The surface this nanobody covers on its target, a helix-turn-helix transcriptional regulator from Actinomycetes, takes in the end of a helix, the acidic loop that follows it, a neighbouring strand and a proline-rich tail.

The target sequence: MRLSQTETWLPQPDLARVDVGTVLQALSDPVRLRIVRLLDATGEGSCTTLDVPVKHSTVSHHLRTLRESGVLATRLVGNTRLSRLRKDELERRFPGLLTSVLAATPPVATPEPA

The starting nanobody: QVQLVESGGGLVQAGDSLRLSCAASGRTDSVLAFAWFRQAPGKEREFVAAIFWNGDRSYYADSVRGRFTISKDNAKNTVNLRMNSLKSEDTAIYYCAASTSVTISKISKPEEYDYWGQGTQVTVSS

Backbone model:
């Protein structure tokens, strides 16, 4: 497979330069916490695939806030922005932080039956 | 375009195990989830299991929970379905499917899957 050479990533901070307070502030919103929980479950998501009870434009704003704080990275695939948690990097920079936040958030919704 | 090719089907006895594989190729970099569906003669296609490609969660139909395990091999671009304790009612054509847009709430809905394999037959004799 050779298509990965066309990936473009949106700007994101170097986590070595990010204070824990910046991450905590980004995670202080209930919708952003749900987004993080959903991304942990799905691996990746976009403003159209994340099941949150807000408009797509609001989801896009929250995704940008999380990206600019260092919590997630976003790649461009065609016309779609796919976001994922910077999970391993966050664990190296702030051991135990993301795990503890996820343990304190409500479970994501159960899939609908077929 | 994503191409999916299933393998591993066959004829087995009730109580046996079987492992299906789904090889994915083409432009797989935007696929969010893979799933297995099955269709018995005269019945509608039904959900079996799904996995988010970059996530850590698997989802199962109630009829197979505890007996079937979906797994992935990101290096080989394959999705596998290990089927234990097979029953005659598991007899069906098993299809691999992939989606670039499915959500958790819709993970079991066949209309949410953009790409489908040709299927592999599993027959469980009593």
């Amino acid at each position: 497979m050779r298509l990965s050479q066309t990936e473009t990533w949106l700007p994101q901070p170097d986590l070595a330069r990010v204070d824990v307070g910046t991450v905590l502030q980004a995670l202080s919103d209930p919708v952003r916490l749900r987004i993080v929980r959903l991304l942990d479950a799905t691996g990746e998501g976009s403003c159209t695939t994340l099941d949150v009870p807000v408009k797509h434009s609001t989801v896009s704003h929250h995704l940008r806030t999380l990206r600019e704080s260092g919590v997630l990275a976003t790649r461009l695939v065609g016309n779609t922005r796919l976001s994922r948690l910077r999970k391993d990097e966050l664990e190296r920079r702030f051991p135990g932080l993301l795990t503890s936040v996820l343990a304190a958030t409500p479970p994501v919704a159960t899939p609908e039956p077929a | 375009q994503v191409q999916l090719v299933e393998s591993g089907g066959g004829l087995v006895q009730a109580g046996d195990s079987l492992r299906l594989s789904c090889a994915a190729s083409g432009r797989t970099d935007s696929v969010l989830a893979f799933a297995w569906f099955r269709q018995a003669p005269g019945k509608e296609r039904e959900f079996v299991a799904a996995i988010f490609w970059n996530g850590d969660r698997s989802y199962y139909a109630d009829s197979v929970r505890g007996r079937f395990t979906i797994s992935k091999d990101n290096a080989k671009n394959t999705v596998n379905l290990r089927m234990n304790s097979l029953k005659s009612e598991d007899t069906a054509i098993y299809y691999c499917a992939a989606s670039t847009s499915v959500t958790i709430s819709k993970i079991s809905k066949p209309e949410e899957y953009d790409y489908w394999g040709q299927g592999t037959q599993v027959t469980v004799s009593s």

Every structure and binding effect described here is computed, not measured. Numbering runs sequentially along each chain rather than by an antibody scheme, and residues belong to the nanobody unless marked as the target's.

At the start, CDR1 meets the loop and strand, CDR2 sits over the helix end, and CDR3 spans the loop and tail. Each trial modifies the best design so far, called the parent.

Trial 1 makes F52Y in CDR2, where the phenylalanine rests against target T42 at the helix end. The substitution is predicted to be strongly deleterious. No reliable binding pose emerges, which suggests that the site cannot accommodate even an added hydroxyl.

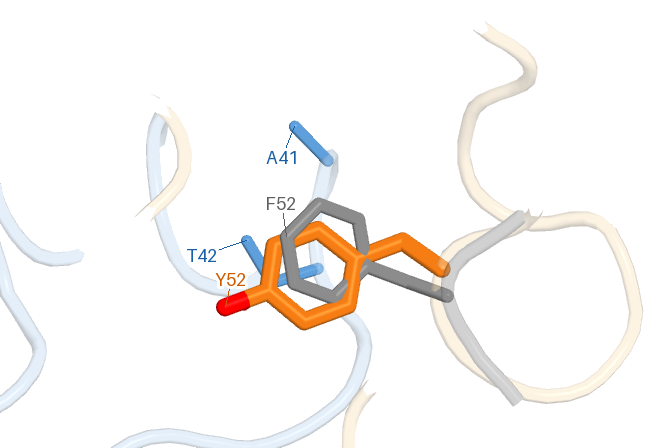
F52Y overlaid on the parent's pose by target A41 and T42, with the old side chain gray, the new one orange and target residues blue. Each close-up shows one of several predicted models, with close polar atoms joined by dashes; the discussion ignores those that don't recur across predictions.

Trial 2 combines F52D, Y59F and S105A. F52 touches target T42, Y59 lies against target P111, and S105 in CDR3 hydrogen-bonds to target D51 and, backbone to backbone, target E112. The variant is far inferior by the score. Its placement is uncertain, and although a charge at position 52 is a plausible cause, the three effects cannot be separated.

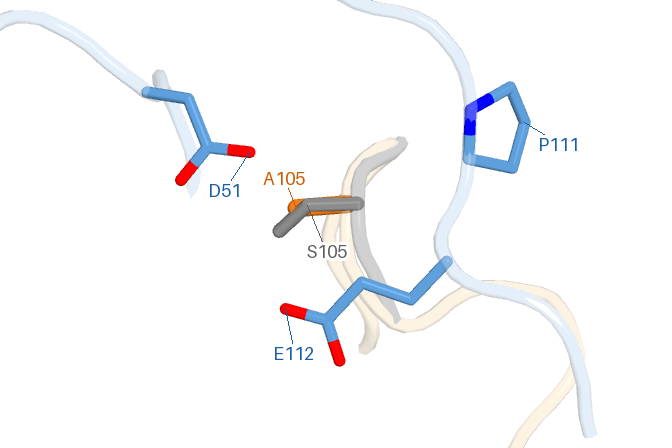
S105A overlaid on the parent's pose, with target D51, P111 and E112.

Trial 3 tries K106R in CDR3, replacing a lysine that forms a salt bridge with target E112. This is predicted to weaken binding. The charge survives but the pose becomes unreliable, so positive charge alone seems insufficient here.

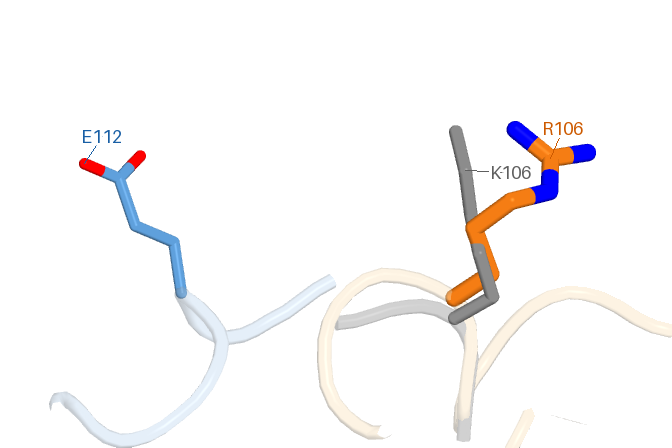
K106R beside target E112.

Trial 4 makes N54R in CDR2, where the asparagine touches target G43 and hydrogen-bonds to target E44. The change is predicted to be beneficial, and the variant becomes the parent. Arginine lies against both residues and forms a salt bridge with target E44, which apparently outweighs any repulsion from target R75 and R84 nearby.

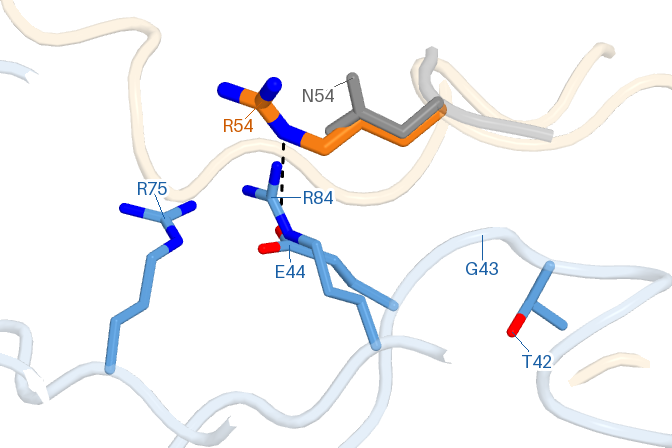
N54R among target T42, G43, E44, R75 and R84.

Trial 5 tests F52L, exchanging the ring on target T42 for a branched side chain. It is predicted to weaken binding greatly. The complex has no dependable pose, hinting that hydrophobicity cannot stand in for the ring's flat shape.

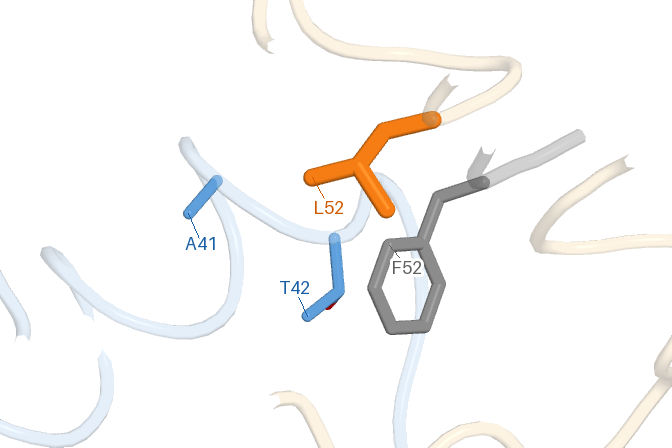
F52L next to target A41 and T42.

Trial 6 introduces R54F at the arginine paired with target E44. The result is inferior by the score. Phenylalanine still covers target G43 and E44, but the salt bridge goes, and T103 and S105 each lose a contact with target D51. Filling the space is probably less useful than matching the charge.

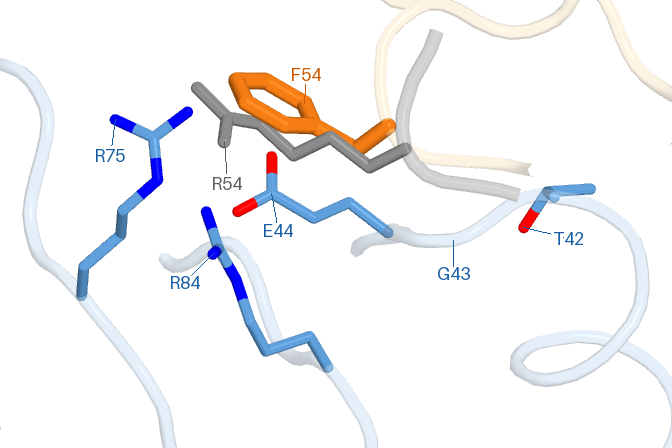
R54F with target T42, G43, E44, R75 and R84.

Trial 7 joins L32M, F52L and I104V. L32 in CDR1 leans on target E44 and T49, F52 on target T42, and I104 in CDR3 on target T42 and P111. The set is predicted to be highly deleterious. No trustworthy pose results, and since F52L did the same alone, this says little about the other two substitutions.

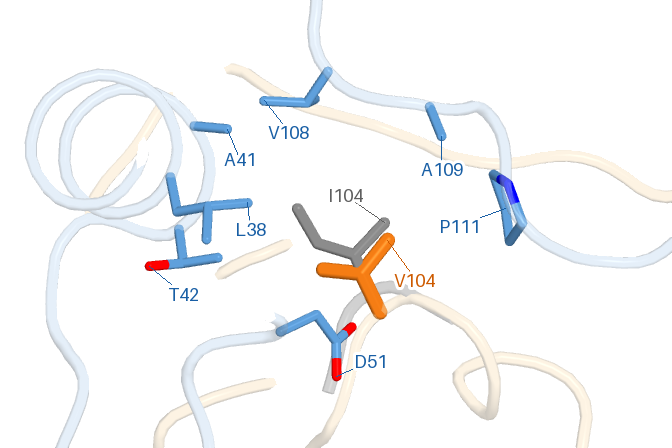
I104V overlaid on the parent's pose, near target L38, T42, V108 and P111.

Trial 8 groups F52L, Y59R and S105A, at residues that contact target T42, P111 and D51 respectively. By the score, it is far inferior. The nanobody cannot be placed reliably, and F52L again offers a sufficient explanation.

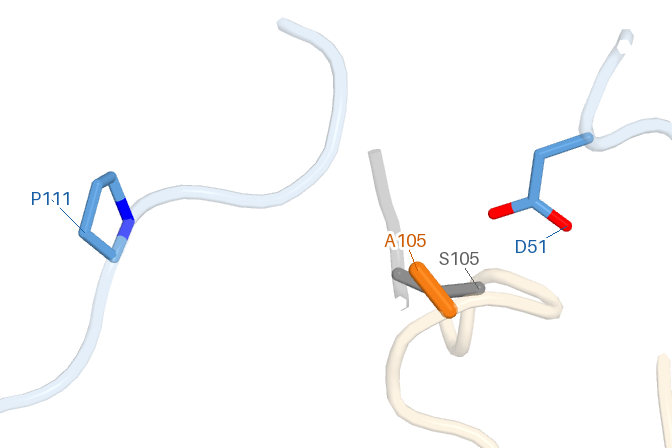
S105A with target D51 and P111.

Trial 9 makes R54Q, putting a neutral amide where arginine pairs with target E44. Binding is predicted to weaken. Glutamine stays against target G43 and E44 without a salt bridge, as phenylalanine did. Two such different replacements faring alike point to charge as arginine's advantage.

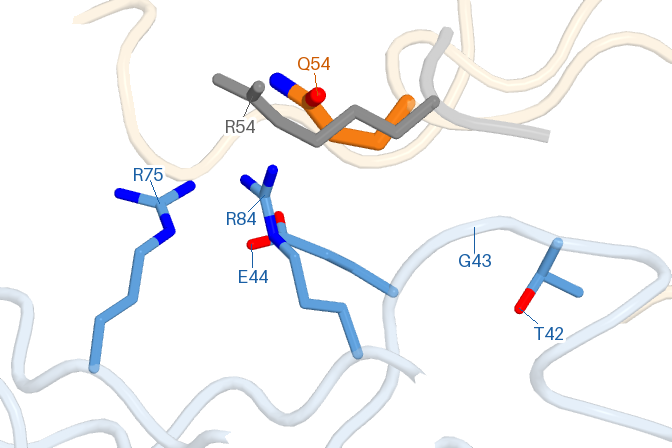
R54Q among target T42, G43, E44, R75 and R84.

Trial 10 applies L32M, R54Y and S105D. In the parent, L32 touches target E44 and T49, R54 pairs with target E44, and S105 hydrogen-bonds to target D51. The combination is predicted to be severely deleterious, and its pose is unresolved. Losing a positive charge and adding a negative one beside an acidic loop could both contribute.

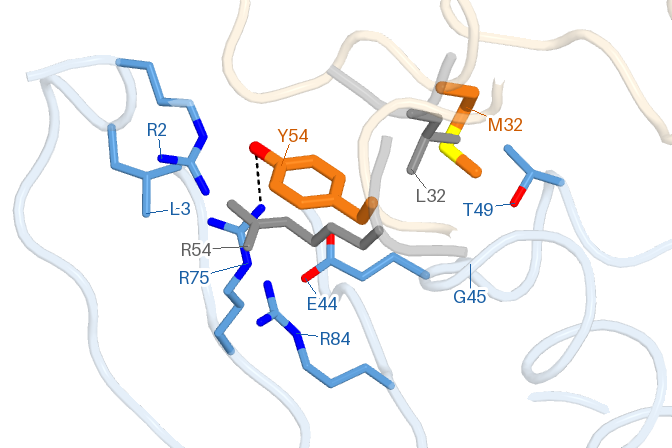
R54Y and L32M, with target E44, T49, R75 and R84.

Trial 11 shortens a CDR3 side chain with I107V, where isoleucine rests on target P111. This is predicted to be neutral, and the parent keeps I107. Valine holds the same contact, while S105 and K109 gain contacts with target E112. The extra methyl group appears dispensable.

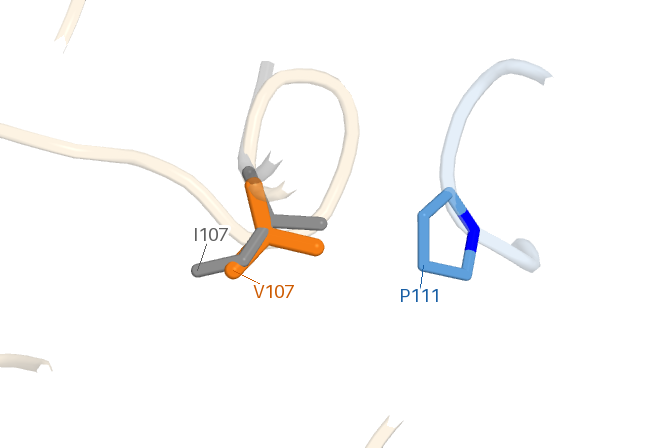
I107V beside target P111.

Trial 12 enlarges that side chain on target P111 with I107Y. The variant is inferior by the score. Tyrosine keeps the packing and adds a hydrogen bond to the proline's backbone, so the contacts do not explain the result.

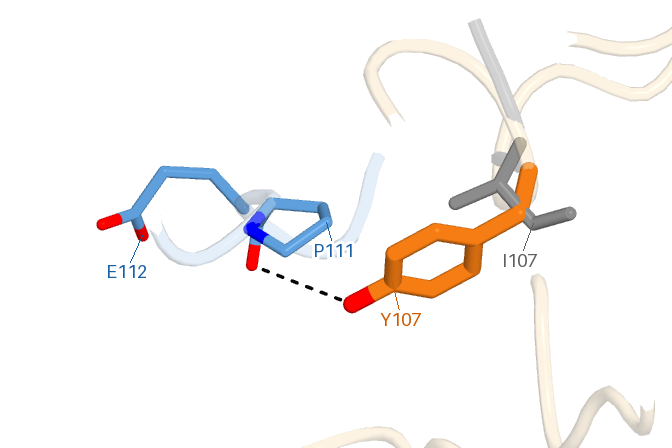
I107Y with target P111 and E112.

Trial 13 makes F52V at the ring touching target T42. It is predicted to weaken binding sharply. No convincing pose is found, perhaps because valine fills too little of the vacated space.

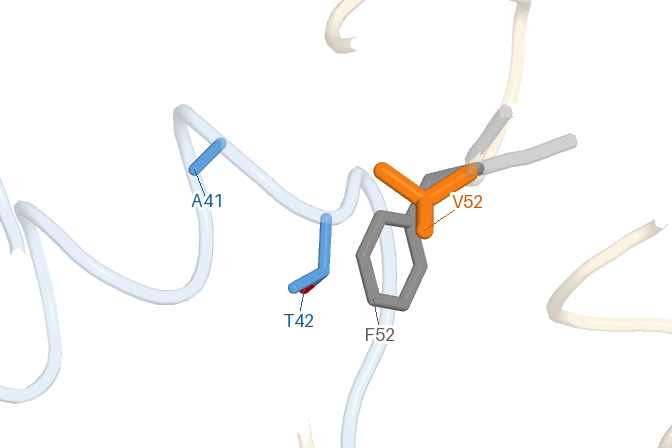
F52V overlaid on the parent's pose, by target A41 and T42.

Trial 14 combines R54E, G55T and I104K. R54 pairs with target E44, G55 shares a backbone hydrogen bond with target T42, and I104 touches target T42 and P111. The design is far inferior by the score and has no settled pose. Charge repulsion, crowding at the glycine and a lysine in a nonpolar contact are all possible causes, but none is isolated.

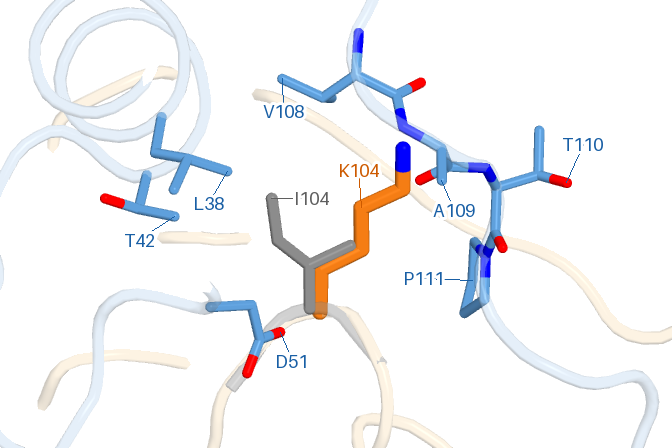
I104K overlaid on the parent's pose, near target L38, T42, V108 and P111.

Trial 15 tries S105R, where the serine hydrogen-bonds to target D51. It is predicted to strengthen binding and joins R54 in the parent. Arginine forms a salt bridge with target D51, and both packs against target E112 and makes a backbone hydrogen bond with it. K106 regains its salt bridge with target E112 and K109 its hydrogen bond to target P113, though T103 leaves target D51. A long, positive side chain likely helps hold the acidic loop and tail at once.

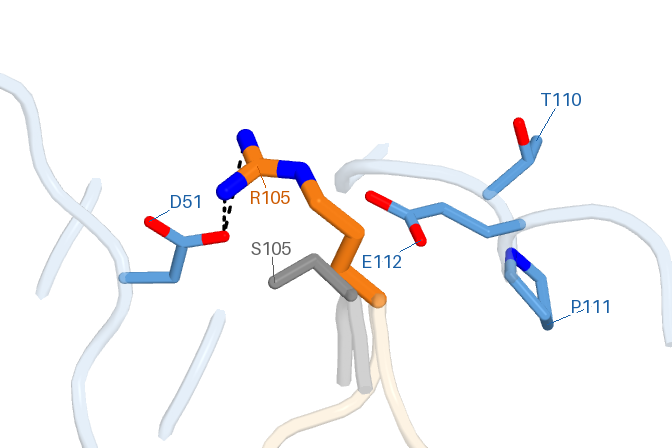
S105R with target D51, T110, P111 and E112.

Trial 16 makes K106V at the lysine paired with target E112. The substitution is predicted to be deleterious. Valine only grazes the glutamate, and presumably lacks both the reach and the charge to engage it.

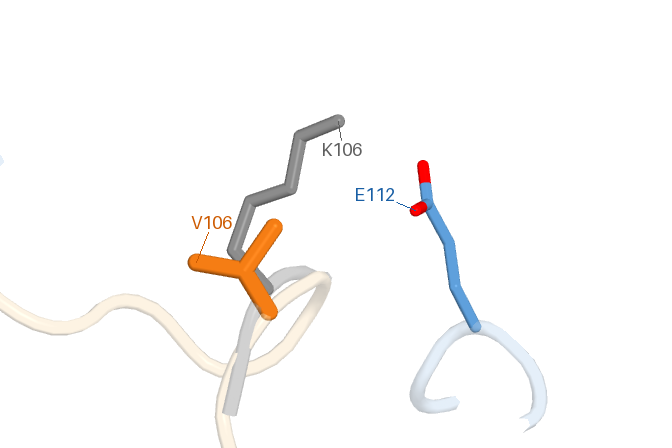
K106V beside target E112.

Trial 17 brings together D29N in CDR1 with R57W and S58T in CDR2. The D29 backbone hydrogen-bonds to target R75, R57 touches target A41 close to the like-charged target R37, and S58 has no lasting contact. The variant is superior by the score, and all three substitutions carry forward.

N29 keeps the backbone bond, and T58 still has no steady partner. W57 spreads across target A41, V108 and P111, and both it and D56 form backbone hydrogen bonds with target A41, while I104 loses touch with target P111. Broader packing and relief of repulsion are plausible reasons, but the gain belongs to the three as a group.

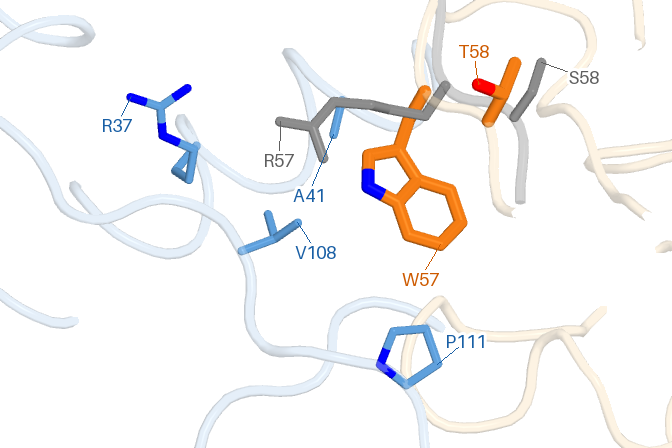
R57W and S58T, with target R37, A41, V108 and P111.

Trial 18 tests T103W in CDR3, where the threonine sits against target T49. This is predicted to be strongly deleterious. The pose is no longer well defined, possibly because tryptophan is too bulky to fit against the loop.

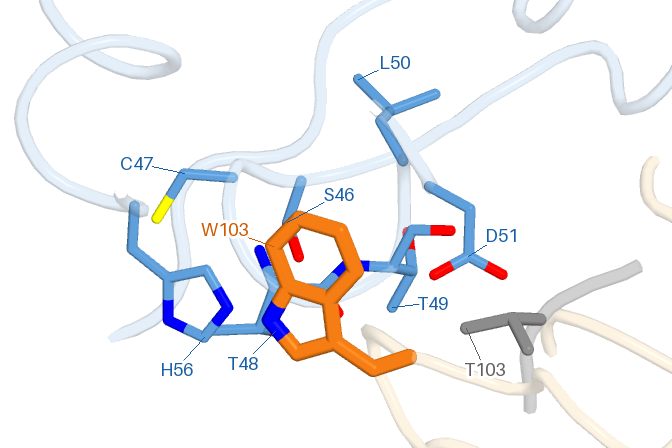
T103W overlaid on the parent's pose, near target T48, T49 and D51.

Trial 19 makes F52I at the contact with target T42. The result is far inferior by the score. As with leucine and valine, no reliable pose appears, consistent with a need for the flat ring.

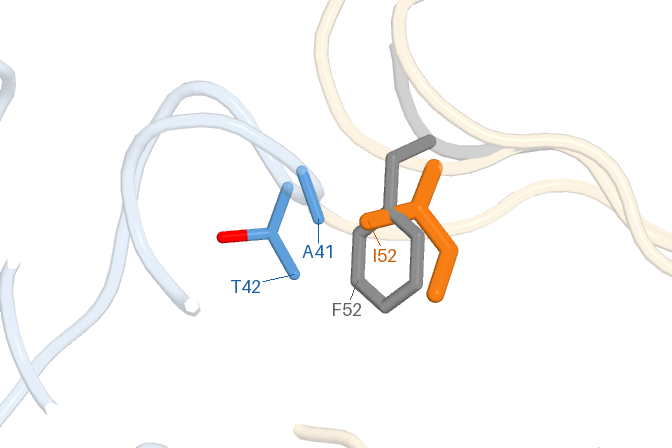
F52I overlaid on the parent's pose, by target A41 and T42.

The best design is the one from trial 17, carrying D29N, N54R, R57W, S58T and S105R. It is far superior to the start by the score, and its interface is predicted with confidence.

Its sequence: QVQLVESGGGLVQAGDSLRLSCAASGRTNSVLAFAWFRQAPGKEREFVAAIFWRGDWTYYADSVRGRFTISKDNAKNTVNLRMNSLKSEDTAIYYCAASTSVTIRKISKPEEYDYWGQGTQVTVSS

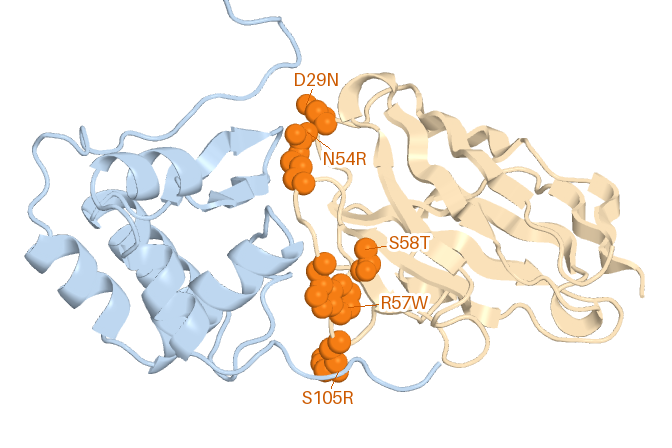
The final complex, with the target pale blue, the nanobody pale orange and the side chains that differ from the start as orange spheres.

Against this target, the predictions favor a nonpolar centre flanked by positive charge. F52 and I104 sit on target T42, and the backbone of positions 55 to 57 hydrogen-bonds to the helix end. W57, Y59 and I107 gather around target P111, with isoleucine or valine serving equally at 107, and tryptophan at 57 supported only as part of a group. On the flanks, arginine is favored at 54 for target E44, and at 105, where it ends up bridging target D51 and E112. Lysine is preferred to arginine or valine at 106, although its contact does not persist in the final model.

The predictions argue most firmly against replacing F52, even with tyrosine or another hydrophobic residue. They also disfavor removing the positive charge at 54, and placing a bulky aromatic at 103 or 107.